The target, a cupin domain-containing protein from unclassified Halobacteriales: MSEQASTPQIRRVEDIEYESVGAADGMEKGVLVGEEHGAPNLAIRRFTLAPGGSVPRHTNEIEHEQYVLEGEYVVGIDDTEYTVSAGDTLHIPAGVVHWYRNEGDEQGAFLCAVPTGDDEIKLVE

The starting design, an 87-residue minibinder: SENFSERELRRVLRRLERELREAERRGERAMARWLRRLIRMARRYLRVGPEEAAAAAAEDEAAERSFQRVARAAVNGRDIRREFLNF

Folding the sequences together gives this model.
Amino acid sequence: MSEQASTPQIRRVEDIEYESVGAADGMEKGVLVGEEHGAPNLAIRRFTLAPGGSVPRHTNEIEHEQYVLEGEYVVGIDDTEYTVSAGDTLHIPAGVVHWYRNEGDEQGAFLCAVPTGDDEIKLVE
Amino acid sequence: SENFSERELRRVLRRLERELREAERRGERAMARWLRRLIRMARRYLRVGPEEAAAAAAEDEAAERSFQRVARAAVNGRDIRREFLNF
Repeated sequence: MSEQASTPQIRRVEDIEYESVGAADGMEKGVLVGEEHGAPNLAIRRFTLAPGGSVPRHTNEIEHEQYVLEGEYVVGIDDTEYTVSAGDTLHIPAGVVHWYRNEGDEQGAFLCAVPTGDDEIKLVE
Repeated sequence: SENFSERELRRVLRRLERELREAERRGERAMARWLRRLIRMARRYLRVGPEEAAAAAAEDEAAERSFQRVARAAVNGRDIRREFLNF
């Protein structure tokens, strides 16, 4: 393991491979840079959320910090719904229930920064 | 992306169908919806020729990458449910 030292990386936009997010409807995920690229502590991911797309209620053991890149969509955090739009920043504490819904007719997108290492994700009823 | 043989695709399909029955029994609606989507992809690939399958994959590369990851796990006897929660 080379967790202590890493090699500099430039990740080109055309080399980012996106995948559908299984538990979501209309969400794609691309790991811009993360543990698999030698980043020992942090990962940056970009997510897109299609019009009409959604992510069910869930928790993560790790915190998430997000920056909205495109669109306007709803984020539920605990019992409160927030409408967020391009330029907004979010902090979702570890263990807090959250979900997403894009009820608009344009794509939503956000950057998501997380700690590397193990996470446990649980769907909530 | 790798092409799976007909035998491998049938094995993947059987595994997905088993997982779907379990998800339905447990009332796991999102899991069941995800599995049904994958089953439709597998059945289409088995029905159409390789050129049509390749064209469909090129139209939606993110869905194809997700399918490929699940199919590889299934063929290798690994837990496919890990691909469901990849937020």

The site centred on a target loop running from Glu17 to Ala24, with acidic side chains at one end and small ones at the other. Binder helix 4 lay along target Glu17 to Ser20, beside Glu28. The binder's tail, Phe84 to Phe87, covered a largely nonpolar patch formed by target Val21, Ala23, Val55, His58, Ile121 and Leu123. All structures and outcomes here were computed, not measured at the bench.

## Round 1: A62E and E83L

A62E with E83L gave a large predicted regression from the starting design, which remained the incumbent. Binder Ala62 had nestled against target Tyr18, Glu19 and Glu28, sharing a backbone hydrogen bond with Ser20. In a shifted pose, the glutamate only grazed target Ser20 and Gly26, while binder Leu83 gained a backbone bond to target Gly22. A longer, acidic side chain probably suited that snug, acidic spot poorly, though neither replacement was tested alone.

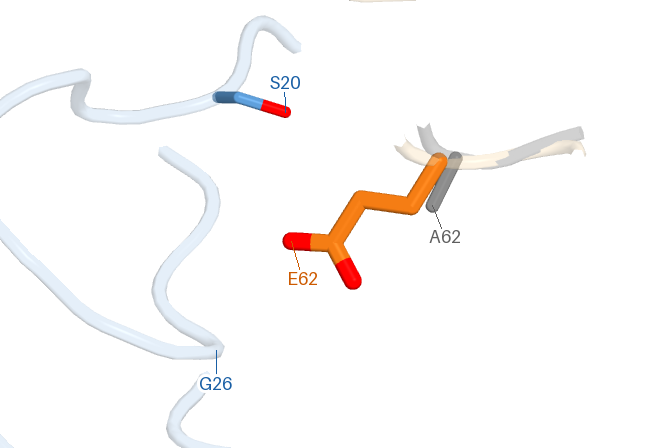
A62E near target Ser20 and Gly26, with the old side chain gray, the new one orange and target residues blue. Dashes in these pictures mark polar contacts in a single prediction; the text follows the consensus of the predictions, so the two can differ.

## Round 2: A42V and A74V

A42V and A74V together strengthened predicted binding, and both were kept. Neither position, in binder helices 2 and 4, touched the target consistently before or after. The backbone of binder Phe87 gained a hydrogen bond to target Lys29, but the contacts did not reveal how the valines helped.

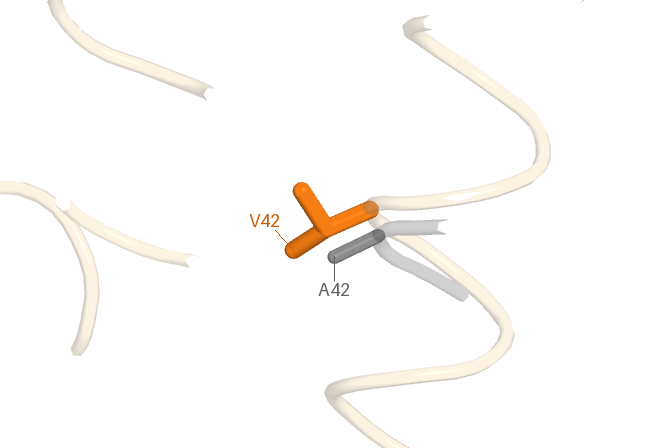
A42V, with no target residue close enough to draw.

## Round 3: R69F and N86Y

R69F and N86Y, placed in the incumbent, seemed highly unfavorable to modelled binding. Binder Arg69 had formed a salt bridge with target Glu19, and binder Asn86 had hydrogen-bonded to the backbone of target Ser20 and Gly22. The variant could not be placed reliably. Phenylalanine cannot form that bridge, and tyrosine may have been too bulky for asparagine's role.

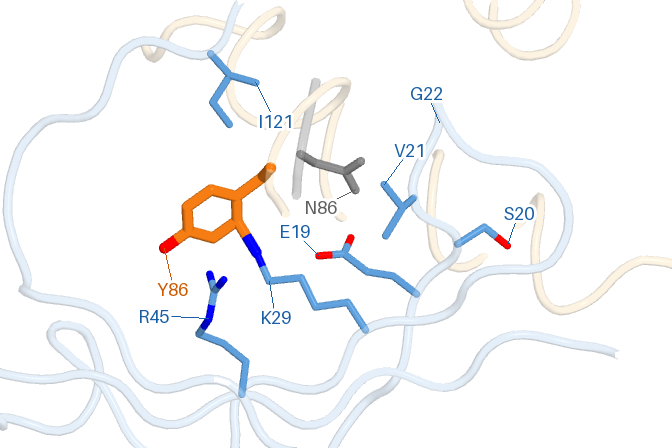
N86Y with target Glu19, Ser20, Val21, Gly22 and Lys29.

## Round 4: W34L and A62K

With W34L and A62K present, the binder's predicted hold loosened sharply, and no dependable pose emerged. Binder Trp34 had rested against target Gly22, whose lack of a side chain lets a flat ring approach closely. Lysine at binder position 62 offered a charge complementary to the nearby target glutamates, but its bulk, or the missing ring, may have outweighed that.

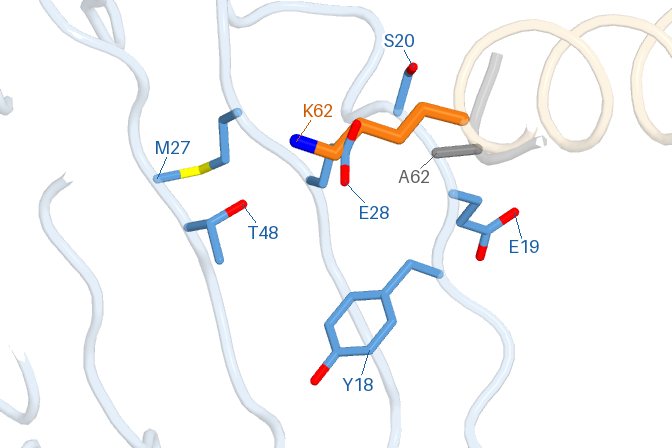
A62K with target Tyr18, Glu19, Ser20 and Glu28.

## Round 5: R37S, D60K, A62Q and F84Y

R37S, D60K, A62Q and F84Y amounted to a major computed setback, leaving the pose uncertain. Binder Asp60 had sat near the like charge of target Glu28, so lysine was chemically plausible there. However, the set also removed binder Arg37, which bonded to the backbone of target Gly22, and enlarged two packed binder residues, Ala62 and Phe84. The blame could not be apportioned.

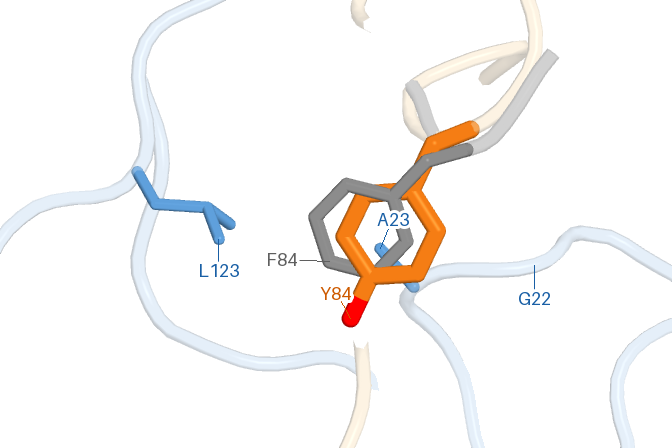
F84Y with target Gly22, Ala23 and Leu123.

## Round 6: E17L, A62F, A63S and S66Q

E17L, A62F, A63S and S66Q greatly weakened predicted binding. On the binder, Leu17 made no lasting contact, Ser63 only brushed the target, and Phe62 lost alanine's packing and backbone bond. Binder Gln66 gained a hydrogen bond to the backbone of target Ser20, but binder Arg37 and Arg65 lost theirs to the same loop.

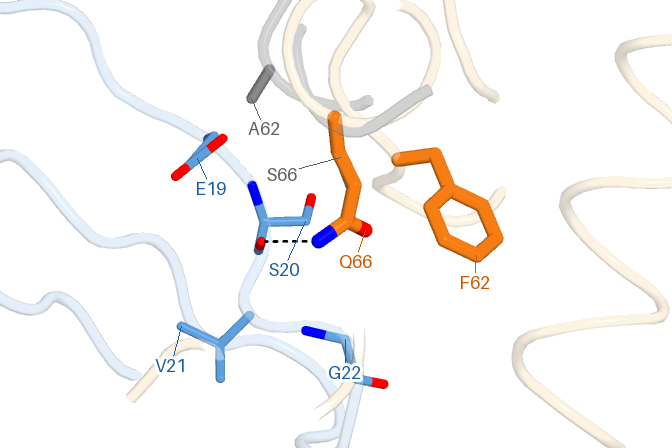
A62F and S66Q with target Glu19, Ser20, Val21 and Gly22.

## Round 7: S66Q

S66Q alone appeared favorable to predicted binding and joined the incumbent. Serine had simply leaned on target Ser20, whereas glutamine also lay against target Glu19 and hydrogen-bonded to it, presumably thanks to its longer reach. Binder Ala63 and Asn86 gained bonds to target Ser20 and Glu19, respectively. The previous round had therefore concealed a useful replacement.

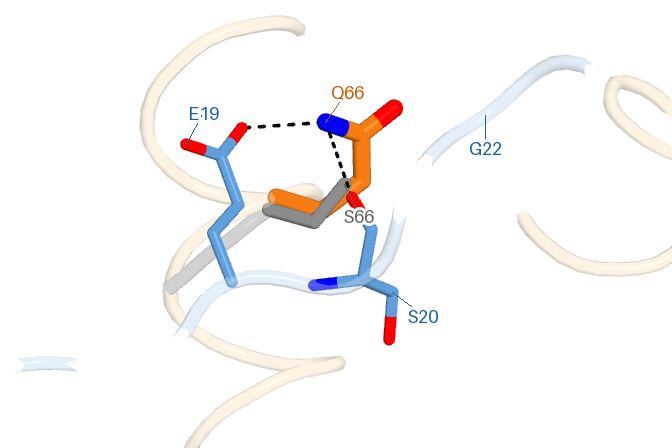
S66Q with target Glu19, Ser20 and Gly22.

## Round 8: D60E and F84L

Given D60E and F84L, the modelled grip slackened severely, with no trustworthy placement. Binder Phe84 had covered target Gly22, Ala23 and Leu123, and leucine may have fitted that surface less well than a ring. Glutamate at binder position 60 also retained the negative charge that had faced target Glu28, so either could have contributed.

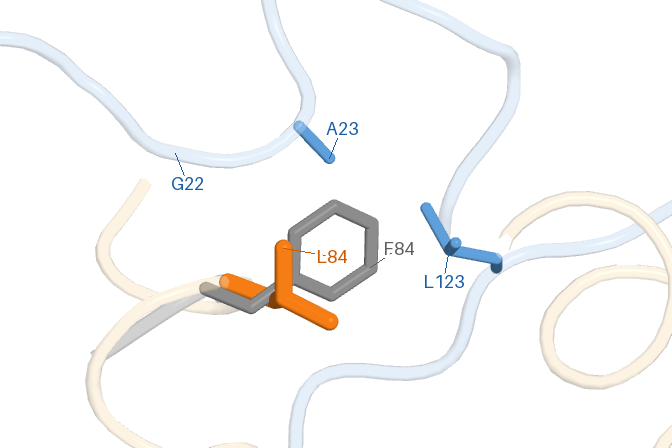
F84L with target Gly22, Ala23 and Leu123.

## Round 9: Q66M and F87S

Q66M with F87S was a steep predicted regression, and the complex was left unresolved. Binder Phe87 had sat among target Val21, Ala23, Val55, His58 and Ile121, a space serine could hardly fill. Methionine, meanwhile, lacked the amide through which binder Gln66 had bonded to target Glu19.

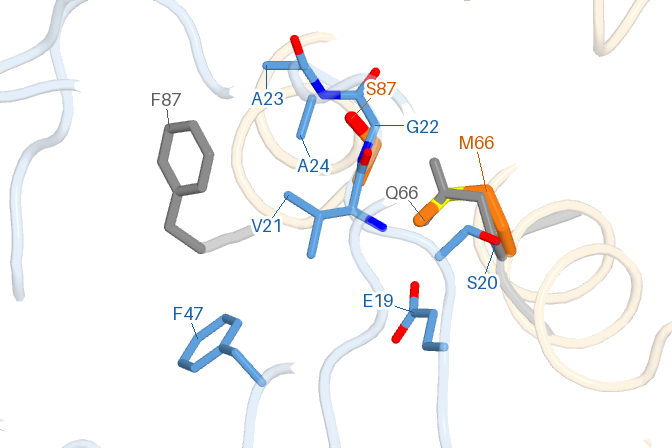
F87S and Q66M with target Glu19 through Ala24 and Phe47.

## Round 10: A62F

A62F by itself weakened computed binding drastically. The ring still met target Glu28, but the packing against target Tyr18 and Glu19 disappeared, as did the bonds from the backbone of binder residues 62 and 63 to target Ser20. This suggested that alanine's small size let helix 4 come close enough for those bonds.

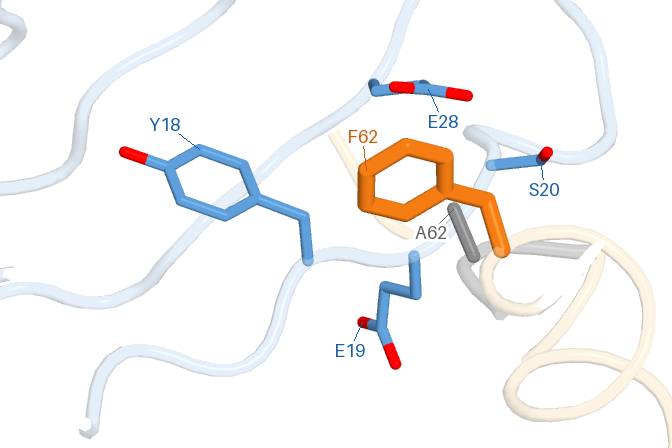
A62F with target Tyr18, Glu19, Ser20 and Glu28.

## Round 11: A62L and F87Y

A62L and F87Y looked strongly detrimental to predicted binding, and no reliable arrangement was found. Leucine again added bulk at binder position 62, while tyrosine brought a hydroxyl to a ring in mostly nonpolar surroundings. The first change might have been enough to account for the loss.

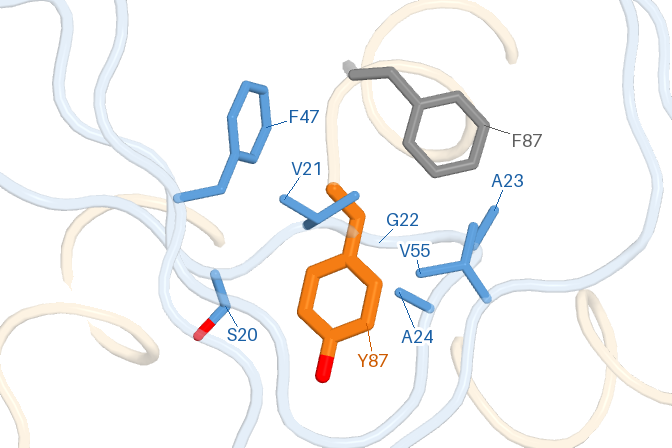
F87Y with target Val21, Ala23, Phe47 and Val55.

## Round 12: A30I

With A30I in place, the expected hold became much looser. Binder Ala30 had only skimmed target Ala23, Leu123 and Glu125. Isoleucine pressed against target Ala23, Ala24 and Asp25, but the pose moved, separating binder Ala62 from target Tyr18 and breaking the bond from binder Arg37 to target Gly22. Here, new packing apparently came at the expense of established contacts.

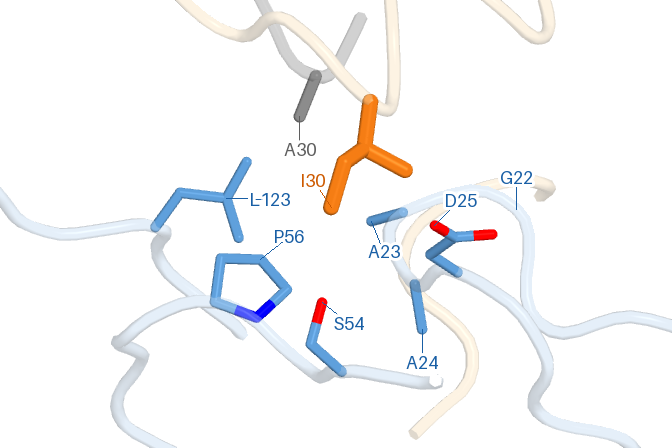
A30I with target Ala23, Ala24, Asp25, Pro56 and Leu123.

## Round 13: V48G

V48G brought essentially no predicted change and was not retained. Neither valine nor glycine at this position in binder helix 2 made persistent contact with the target.

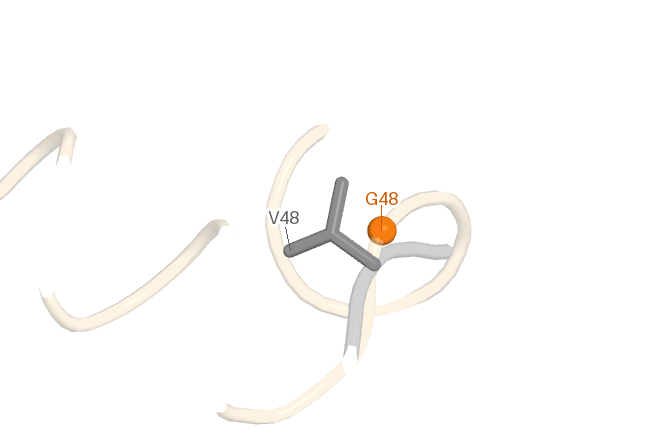
V48G, with no target residue close enough to draw.

## Round 14: R7E, A30I, E61P and F84H

R7E, A30I, E61P and F84H strengthened predicted binding, and all entered the incumbent. This time binder Ile30 settled against target Ala23, Pro56 and Leu123. Binder His84 kept phenylalanine's contacts with target Gly22 and Ala23 but gave up Leu123, and binder Arg33 gained a bond to the backbone of target Ala23.

Perhaps the smaller ring made room for isoleucine, which would explain the contrast with round 12. Binder Glu7 had no steady contact and binder Pro61 scarcely reached target Tyr18, but indirect contributions from either could not be excluded.

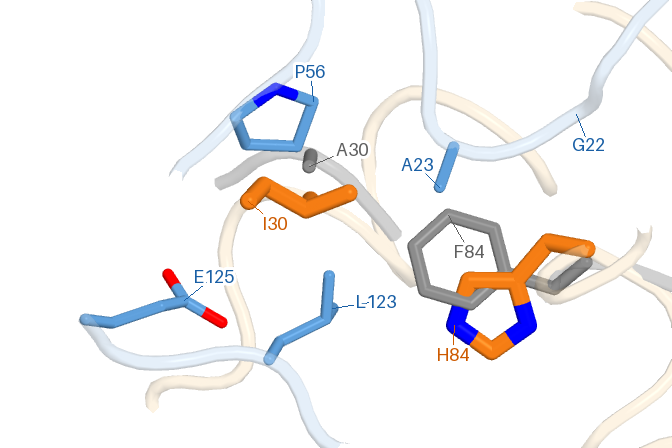
F84H and A30I with target Gly22, Ala23, Pro56, Leu123 and Glu125.

## Round 15: A62M and R65Y

A62M and R65Y seemed very unfavorable to modelled binding. Binder Arg65 had made a salt bridge with target Glu17 and a hydrogen bond to the backbone of Tyr18. The pose changed, carrying both new residues to target Glu120 through Leu123 and undoing the packing of binder Ile30. Added bulk and lost charge plausibly dislodged helix 4.

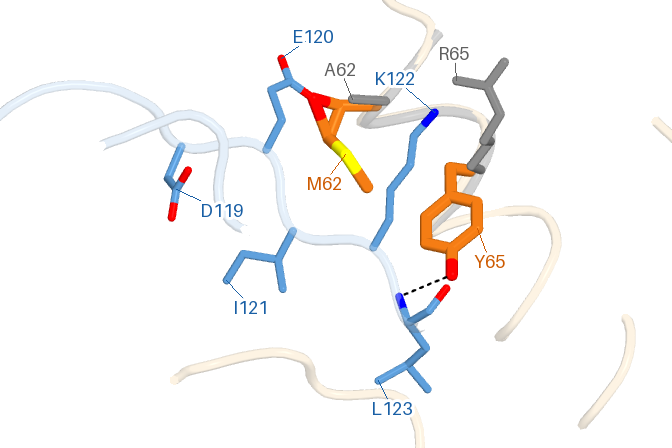
A62M and R65Y with target Asp119 through Leu123.

## Round 16: I30A and F87Y

Once I30A and F87Y were introduced, the predicted hold loosened greatly, with no credible pose. Alanine removed most of the side chain that had met target Ala23, Pro56 and Leu123. Tyrosine at binder position 87 had now featured in two large losses, though never alone.

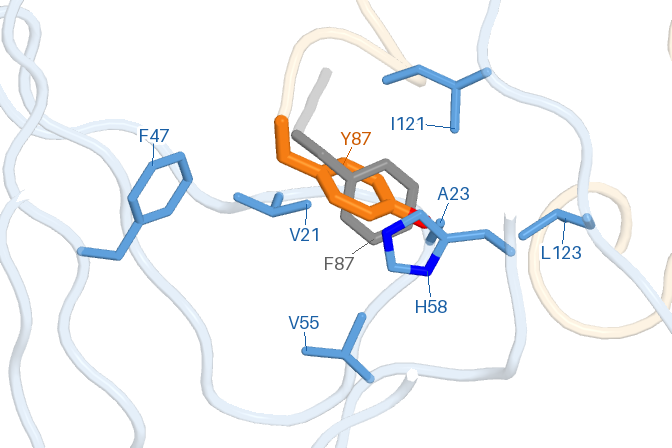
F87Y with target Val21, Ala23, Val55, His58 and Ile121.

## The resulting design

The best design came from round 14, carried R7E, A30I, A42V, E61P, S66Q, A74V and F84H, and was predicted to bind far better than the start, with a confidently modelled interface.

Its sequence: SENFSEEELRRVLRRLERELREAERRGERIMARWLRRLIRMVRRYLRVGPEEAAAAAAEDPAAERQFQRVARAVVNGRDIRREHLNF

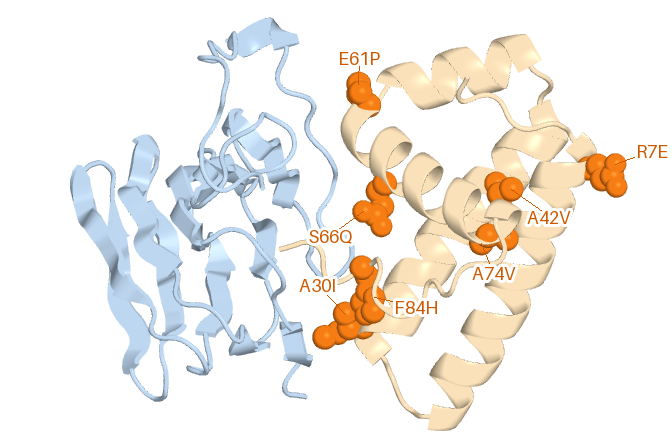
The whole final complex, target pale blue and binder pale orange, with side chains that differ from the start as orange spheres.

## What the target wants

Along the target's acidic stretch, the predictions favored a closely seated helix: a small alanine at binder position 62, a hydrogen-bonding glutamine at 66, and arginines at 65 and 69 facing target Glu17 and Glu19. In the binder's tail, they favored nonpolar Leu85 and Phe87 over the hydrophobic patch, with Asn86 bonding to the target loop. Around target Gly22 and Ala23, they favored the rings of binder Trp34 and His84, plus hydrogen bonds from binder Arg33 and Arg37. Binder Ile30 was favored only alongside the other round 14 replacements.

The clearest thing to avoid was bulk at binder position 62, where every larger residue accompanied a large predicted loss, although only phenylalanine was tested alone. Replacing binder Phe87, Asn86, Trp34 or the arginines at 37, 65 and 69 also looked risky, but that evidence came entirely from combined changes.